Sequence edits in a nanobody directed against an archaeal glyceraldehyde-3-phosphate dehydrogenase

The target is glyceraldehyde-3-phosphate dehydrogenase from Euryarchaeota, possibly a single domain of it.

Target sequence: MLSVGVNGYGTIGKRVADAVVAQPDMELVGVAKTRPNYEAERAVKNGYPLYAAIEERAEKFDAAGIELAGLVEELVDEADVMVDATPSGIGAENKSLYDEYDTPALYQGGEDADLVDTSFNAVSYTHL

Starting nanobody, numbered sequentially along the chain: QVQLQESGGGLVQAGGSLRLSCAASGTDLSGQIPGWYRQAPGKERELVASILSPPITSYADSVKGRFTISRDNAKNTVYLQMNSLKPEDTAVYYCAVLPLPGKLRPSYYAYWGQGTQVTVSS

The predicted pose of the binder on its target:
């Protein structure tokens, strides 16, 4: 059983999360959002654990009545693999987050090919 | 011992098609994330495609719509279907596998094949 986290829950993130749930060999740990908007509400309504991508904004989710399962760092730490469905360019910033937790990631936002091994930066063990 | 063996490369005319295969032994691909990389002369190795599951794939922008990655876990094999080939696709193509699950596994060890040459003539 492969555990999957999804960073971003717009059109692409929703499609990815739904696809993960449909797979018999996978489980969705949760999805991450930066803002307590209607997309965040839809994630919770669909039964998906929701994580705040920006710690400073977590209290805004509480104020909007949107239940959080935690912060995005906890999602990344728990998942076997991340699917990054954030807008192009933001995925590159998220790479450093995933690398910190040694969590491999697949990027849906069409990342620059110069980000060699961004989905499989397993060789990062050489940074010890 | 994990071994990845690429096959299916060769010489093809521009606009043609090739299908690459990567057979794995010594490991079970079903718990892992395979990918295809390529390296053209004088260039750095670049990611071409990766697959988590059939609907969850990632492609380099330069190959989207032309290349399709797939996997057959029963055969312990990953494929790259390459259509509408261009001279710019000329490279050595490598299969690589990221072993999962768990962060404490040696997921830092990307297993690599020896590569298969793809040459696209104009």
């Amino acid at each position: 059983m492969l555990s999957v986290g999804v960073n971003g829950y717009g059109t692409i993130g929703k499609r990815v999360a739904d696809a993960v749930v449909a797979q018999p060999d996978m489980e969705l740990v949760g999805v991450a959002k930066t803002r307590p908007n209607y997309e965040a509400e839809r994630a919770v309504k669909n039964g998906y654990p929701l994580y705040a991508a920006i710690e400073e904004r977590a209290e805004k989710f509480d104020a909007a009545g949107i239940e959080l399962a935690g912060l995005v760092e906890e999602l990344v730490d728990e998942a076997d693999v991340m699917v990054d469905a954030t807008p192009s360019g933001i995925g590159a910033e998220n790479k450093s987050l995933y690398d910190e937790y040694d969590t491999p990631a697949l990027y849906q936002g069409g990342e620059d090919a110069d980000l060699v091994d961004t989905s499989f930066n397993a060789v990062s063990y050489t940074h010890l | 011992q994990v071994q990845l063996q690429e096959s299916g490369g060769g010489l093809v005319q521009a606009g043609g098609s090739l299908r690459l295969s990567c057979a794995a032994s010594g490991t079970d691909l079903s718990g892992q994330i395979p990918g295809w990389y390529r390296q053209a002369p004088g260039k750095e190795r670049e990611l071409v495609a990766s697959i988590l599951s059939p609907p969850i794939t990632s492609y380099a922008d330069s190959v989207k719509g032309r290349f399709t990655i797939s996997r057959d876990n029963a055969k312990n094999t990953v494929y790259l279907q390459m259509n509408s080939l261009k001279p710019e696709d000329t490279a050595v193509y490598y299969c690589a596998v990221l072993p999962l699950p768990g962060k404490l596994r040696p997921s830092y060890y990307a297993y690599w094949g020896q590569g298969t040459q793809v040459t696209v003539s104009s």

All structures and effects on binding described here are computed predictions, not measurements.

Variant 1. The starting design, which is the initial running best, receives two edits: leucine 52 to arginine in CDR2 and tyrosine 109 to leucine in CDR3. Leu52 rests against the target's Met26, Val81 and Leu106, while Tyr109 makes no lasting contact. Predicted binding is sharply reduced, and the pair is discarded. The nanobody can no longer be placed reliably. A charge forced into a hydrophobic patch is the likely cause, although the two edits are not separated.

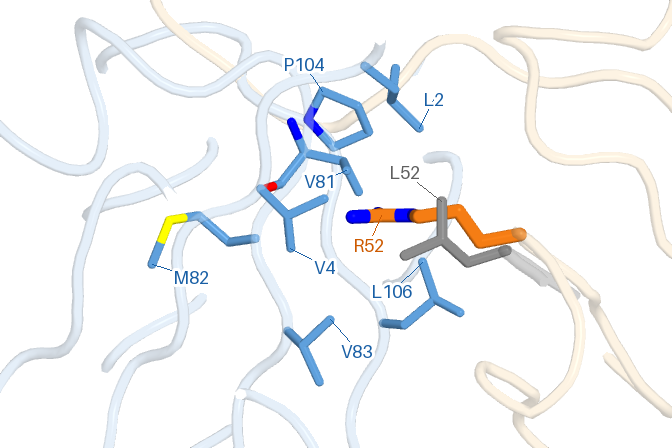
Leucine 52 to arginine, overlaid on the earlier pose near target Val81 and Leu106, with the old side chain gray, the new one orange and target residues blue. Throughout, dashed lines are the polar contacts of just the one model drawn; the text follows the consensus of the predictions, so the two can differ.

Variant 2. Lysine 103 to phenylalanine alters CDR3. The lysine hydrogen-bonds to the backbone of target Val76, Asp77 and Ala79, at the end of a helix, and also to target Thr103. The edit is predicted to be harmful and is dropped. No dependable pose emerges. Helix ends of this kind expose carbonyl oxygens that suit an ammonium group, and a phenyl ring presumably leaves them unsatisfied.

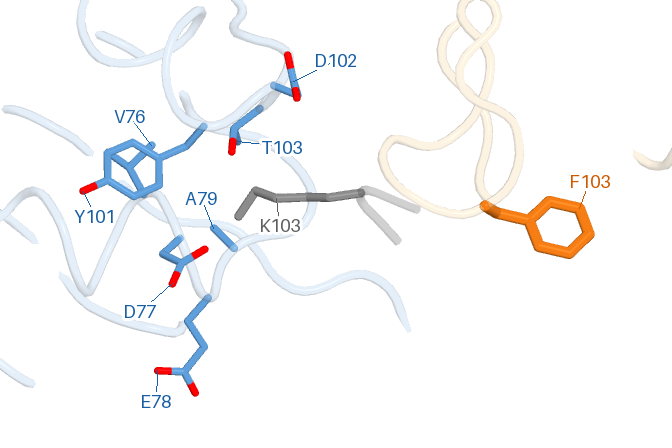
Lysine 103 to phenylalanine, overlaid on the earlier pose beside target Val76, Asp77, Ala79 and Thr103.

Variant 3. Also in CDR3, the edit proline 101 to leucine replaces a residue that only grazes target Asp80. It is predicted to be tolerated, with no clear gain, so the running best stands. The pose shifts and the leucine finds no stable partner, suggesting that this side chain contributes little here.

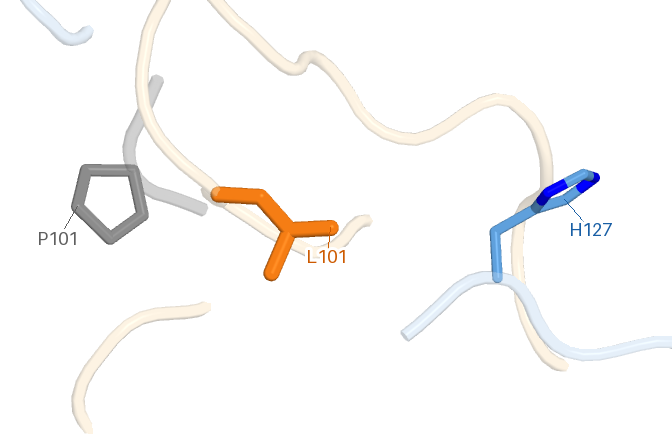
Proline 101 to leucine, with the old binder laid onto the new pose and target His127 drawn.

Variant 4. Serine 58 to tyrosine changes a CDR2 residue that hydrogen-bonds to the backbone of Tyr107, on a target strand. The predicted effect is negative, and serine stays. The variant's placement is uncertain. Tyrosine keeps a hydroxyl, but carries it on a long, rigid ring that probably cannot fit so close to the strand.

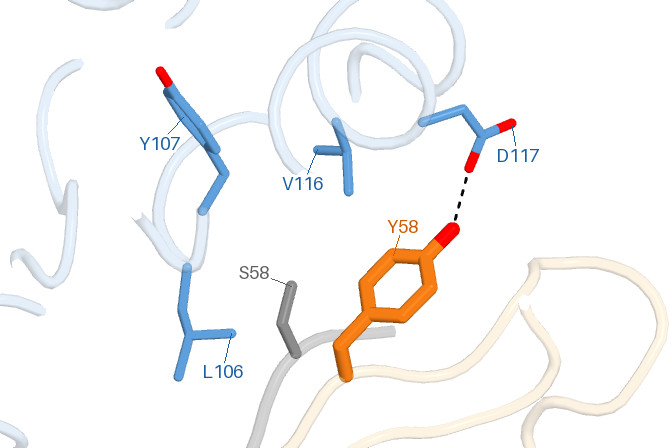
Serine 58 to tyrosine, near target Leu106 and Tyr107.

Variant 5. Isoleucine 33 to tryptophan, in CDR1, is combined with leucine 52 to phenylalanine. Both original residues lie against target Val81 and Leu106, and Leu52 also reaches Met26. The pair is predicted to be severely damaging and is rejected. No convincing complex forms. Since both replacements are hydrophobic, overcrowding is a plausible explanation, though either ring could be responsible.

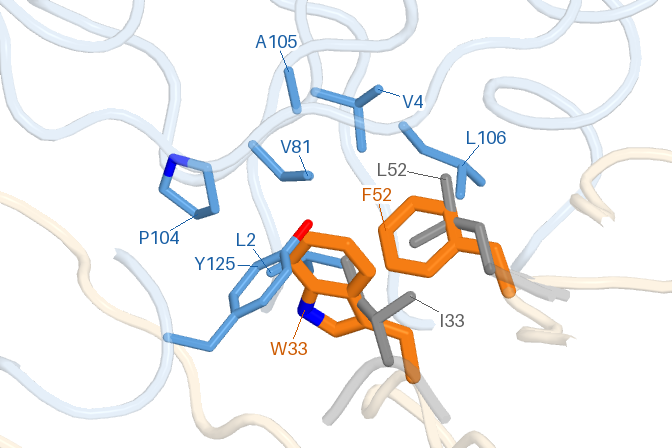
Isoleucine 33 to tryptophan and leucine 52 to phenylalanine, with target Leu2, Val81, Pro104 and Leu106.

Variant 6. Adjacent CDR2 residues change together, leucine 52 to threonine and serine 53 to aspartate. Leu52 covers the same hydrophobic patch, and Ser53 brushes target Gln23 and Met26. Predicted binding is greatly reduced, so neither edit is kept. The binding mode is left undefined. Threonine may be too short and polar to cover the patch, and aspartate may bring an unwelcome charge to its rim.

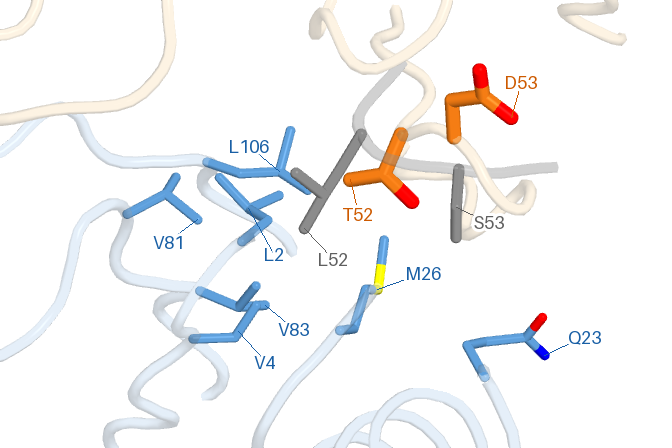
Leucine 52 to threonine and serine 53 to aspartate, with target Gln23, Met26, Val81 and Leu106.

Variant 7. Leucine 98 to isoleucine moves a side-chain branch point in CDR3, where the leucine contacts target Pro104. The edit is predicted to be helpful, and this variant becomes the running best. In a shifted pose, Ile98 retains Pro104 and adds target Phe120, while the nanobody's framework Asp61 meets target Gly110. Hydrophobicity hardly changes, so the gain probably comes from shape.

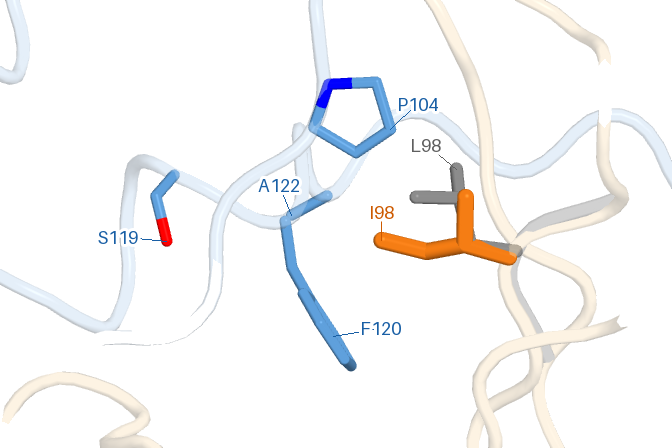
Leucine 98 to isoleucine, with target Pro104 and Phe120.

Variant 8. With Ile98 in place, isoleucine 56 to threonine is paired with tyrosine 109 to asparagine. Ile56, in CDR2, touches Ala19 and Val20 on a target helix and Val83 on a strand; Tyr109 has no regular partner. The predicted effect is negative, and the running best is retained. Thr56 keeps only Val83. As the pose moves, nanobody Leu52 exchanges target Val81 and Leu106 for Val4, and the contact with target Gly110 disappears. New CDR1 contacts with target Leu2 and Asp25 apparently do not compensate. Lost hydrophobic bulk at position 56 is a reasonable, but not isolated, cause.

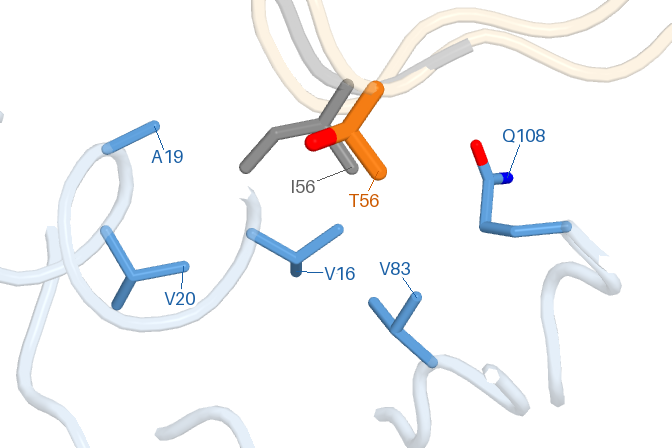
Isoleucine 56 to threonine, with target Ala19, Val20 and Val83.

Variant 9. The edits are lysine 103 to valine and tyrosine 109 to alanine. Lys103 still bonds to the target's helix end and Thr103, whereas Tyr109 remains unengaged. Together they are predicted to be very harmful, and both are discarded. No reliable pose is found. Like phenylalanine, valine has no side-chain hydrogen-bond donor, which points to the lysine's loss without excluding a role for position 109.

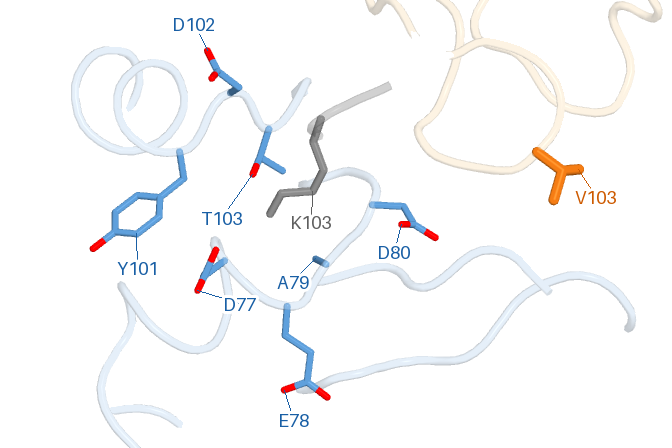
Lysine 103 to valine, overlaid on the earlier pose near target Asp77, Ala79 and Thr103.

Variant 10. Serine 30 to arginine in CDR1 accompanies glycine 102 to tyrosine in CDR3. Neither original residue touches the target consistently. Predicted binding is improved, and both edits enter the running best. The pose adjusts, Tyr102 settles against target Pro104, and nanobody Leu52 gains target Leu2; Arg30 finds no partner. Aromatic rings stack well on proline, which offers one explanation, but the credit belongs to the pair.

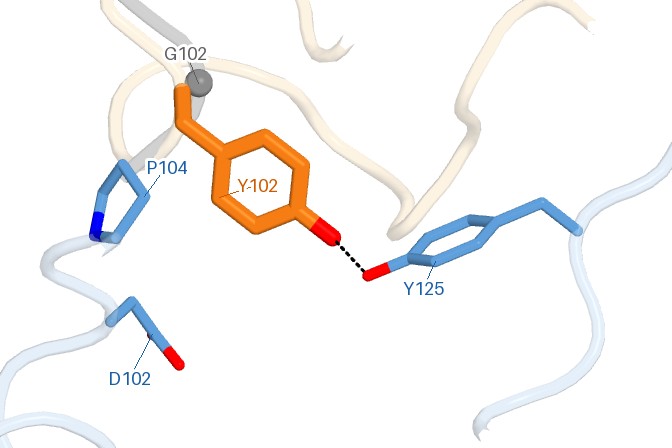
Glycine 102 to tyrosine, with target Asp102, Pro104 and Tyr125.

Variant 11. Tyrosine 102 to glycine reverses one of those edits and is combined with tyrosine 108 to glycine. In the running best, Tyr102 contacts target Pro104 and Tyr108 hydrogen-bonds to target Asp102. Predicted binding is essentially unchanged, and the tyrosines are kept. The glycines only skim the surface. In the shifted pose, however, nanobody Leu100 reaches target Val81, and nanobody Lys103 and Ser107 form new hydrogen bonds to target Tyr101 and Asp102, respectively. These may offset the losses, and neither ring appears indispensable.

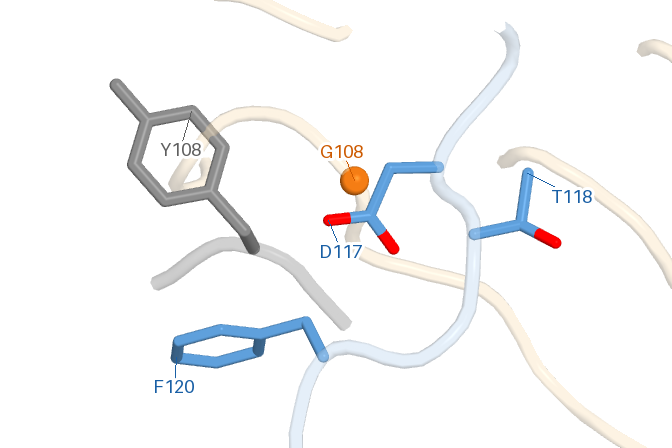
Tyrosine 108 to glycine, with the old binder laid onto the new pose near target Asp117 and Phe120.

Variant 12. Proline 101 to leucine is repeated, now in a design carrying Arg30, Ile98 and Tyr102. The proline again just brushes target Asp80. This time the edit is predicted to be highly damaging, and it is rejected. Leu101 has no lasting contact, the pose shifts, and nanobody Tyr108 replaces Tyr102 against target Pro104. That exchange hardly explains so large an effect. Given variant 3, the edited loop may have come to depend on proline's rigidity.

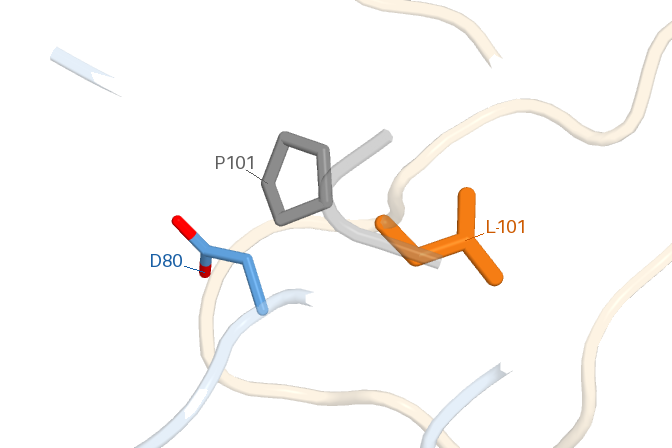
Proline 101 to leucine, near target Asp80.

Variant 13. Proline 99 to leucine and alanine 110 to serine both fall in CDR3. Pro99 has no stable partner, and Ala110 lightly touches target Tyr125 and Thr126. The combination is predicted to be harmful and is not carried forward. Neither new residue engages the target, and the shifted pose separates nanobody Leu52 from target Leu2. The contacts explain little, so a change in loop shape is only a possibility.

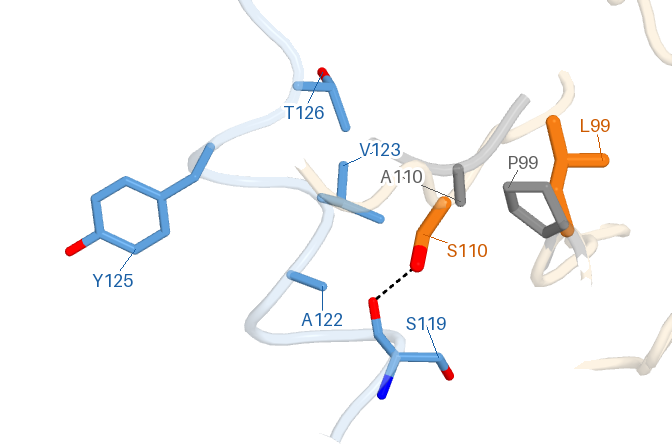
Proline 99 to leucine and alanine 110 to serine, with target Val123, Tyr125 and Thr126.

Variant 14. Serine 58 to lysine is made alongside tyrosine 108 to glutamate. Ser58 touches target Leu106 and bonds to the Tyr107 backbone, while nanobody Tyr108 engages target Asp102. The predicted effect is strongly negative, leaving the running best in place. Lys58 preserves the hydrogen bond, but Glu108 leaves Asp102. Nanobody Ile33 loses target Pro104 and Leu106, and Ile56 loses target Val20, although Ser53 gains target Met26. The long lysine may disturb the hydrophobic contacts, or the glutamate may be repelled by this acidic surface.

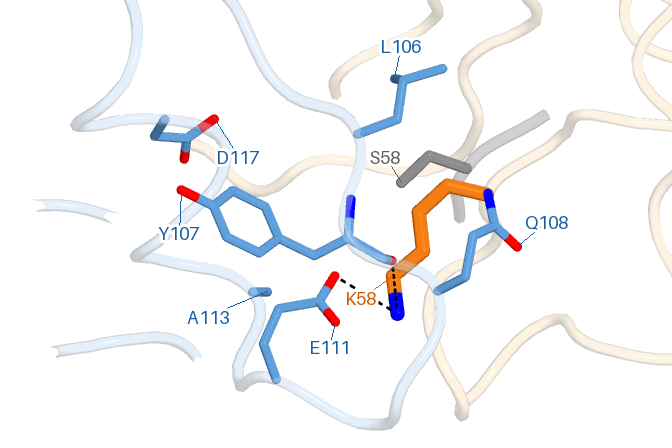
Serine 58 to lysine, with target Leu106, Tyr107 and Gln108.

Variant 15. Alanine 110 to glutamate puts a charge in place of a methyl group that skims target Tyr125 and Thr126. The edit is predicted to be harmless but no improvement, and is not adopted. Glu110 and framework Tyr37 contact target Phe120, and the backbone of framework Leu47 bonds to target Asp117. However, framework Glu46 approaches that same aspartate, and nanobody Ile33 loses target Pro104. The gains and costs may cancel.

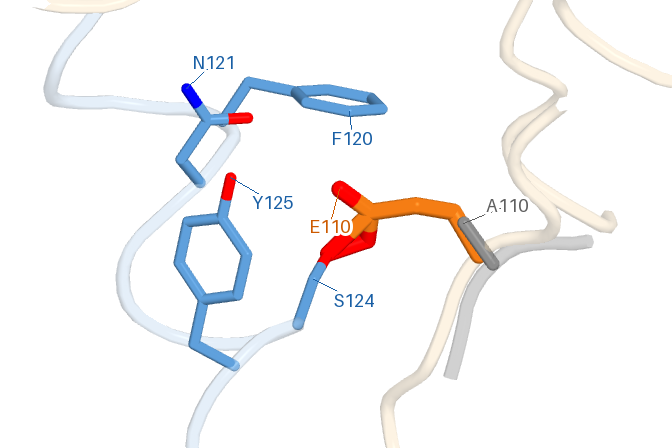
Alanine 110 to glutamate, with target Phe120, Asn121 and Tyr125.

Variant 16. Serine 58 to proline is made alone, at the residue adjoining target Leu106 and Tyr107. Predicted binding is heavily reduced, and serine is retained. The complex has no well-defined arrangement. Proline cannot donate a hydrogen bond and constrains the backbone, so it probably spoils the close approach to the target strand.

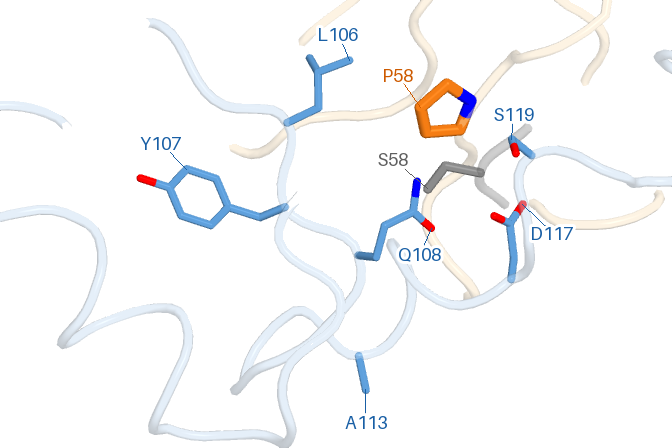
Serine 58 to proline, with target Leu106, Tyr107 and Gln108.

Variant 17. Proline 34 to serine changes a CDR1 residue that has no persistent target contact. The edit is predicted to be advantageous and joins the running best. Ser34 does not engage the target either, but nanobody Ile33 and Ser50 now reach target Leu115. Nanobody Pro55 gains target Gln23, while Ile56 loses target Ala19. The benefit seems indirect, perhaps because a freer backbone lets neighboring residues settle.

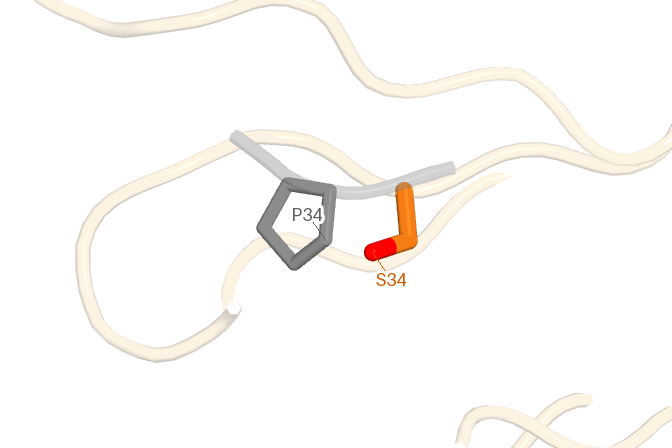
Proline 34 to serine, with no target residue close enough to be drawn.

Variant 17 is the best design overall. It carries serine 30 to arginine, proline 34 to serine, leucine 98 to isoleucine and glycine 102 to tyrosine. Its predicted binding is much improved over the start, although confidence in the modelled interface is only moderate.

Final sequence: QVQLQESGGGLVQAGGSLRLSCAASGTDLRGQISGWYRQAPGKERELVASILSPPITSYADSVKGRFTISRDNAKNTVYLQMNSLKPEDTAVYYCAVIPLPYKLRPSYYAYWGQGTQVTVSS

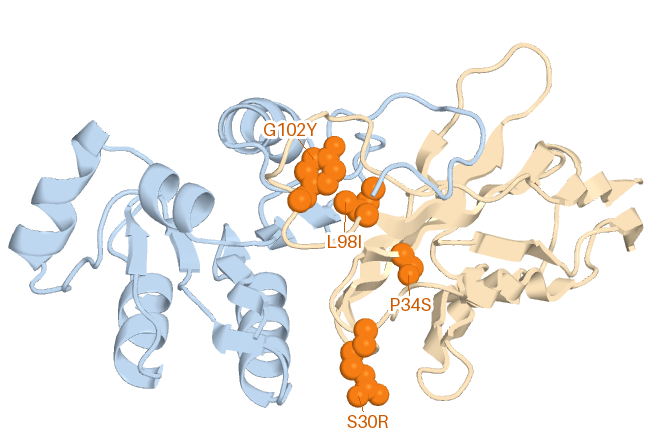
The final complex, with the target pale blue, the nanobody pale orange and the side chains that differ from the start shown as orange spheres.

The predictions favor a nanobody that covers the target's hydrophobic strand surface with medium-sized aliphatic side chains. Ile33, Leu52 and Leu100 share the patch formed by target Leu2, Met26, Val81 and Leu106, while Pro55 and Ile56 meet the helix bearing target Ala19 and Val20. Position 98 favors isoleucine over leucine and, in the final pose, contacts target Leu115 and Val116. Nanobody Tyr102 lies against target Pro104 and Val116, but seems optional.

The favored polar anchors both address the target's backbone: a small serine at position 58 for the strand at target Tyr107, and a lysine at position 103 for the helix end around target Val76 to Ala79.

The predictions argue against bulky residues or proline at position 58 and against nonpolar replacements for Lys103. On evidence from paired edits only, they also disfavor charged or polar residues at position 52, a smaller polar residue at 56, and aromatic rings at 33 and 52 together. Prolines with little target contact need individual treatment: serine is favored at position 34, whereas proline is best kept at 101 in the edited CDR3, and possibly at 99.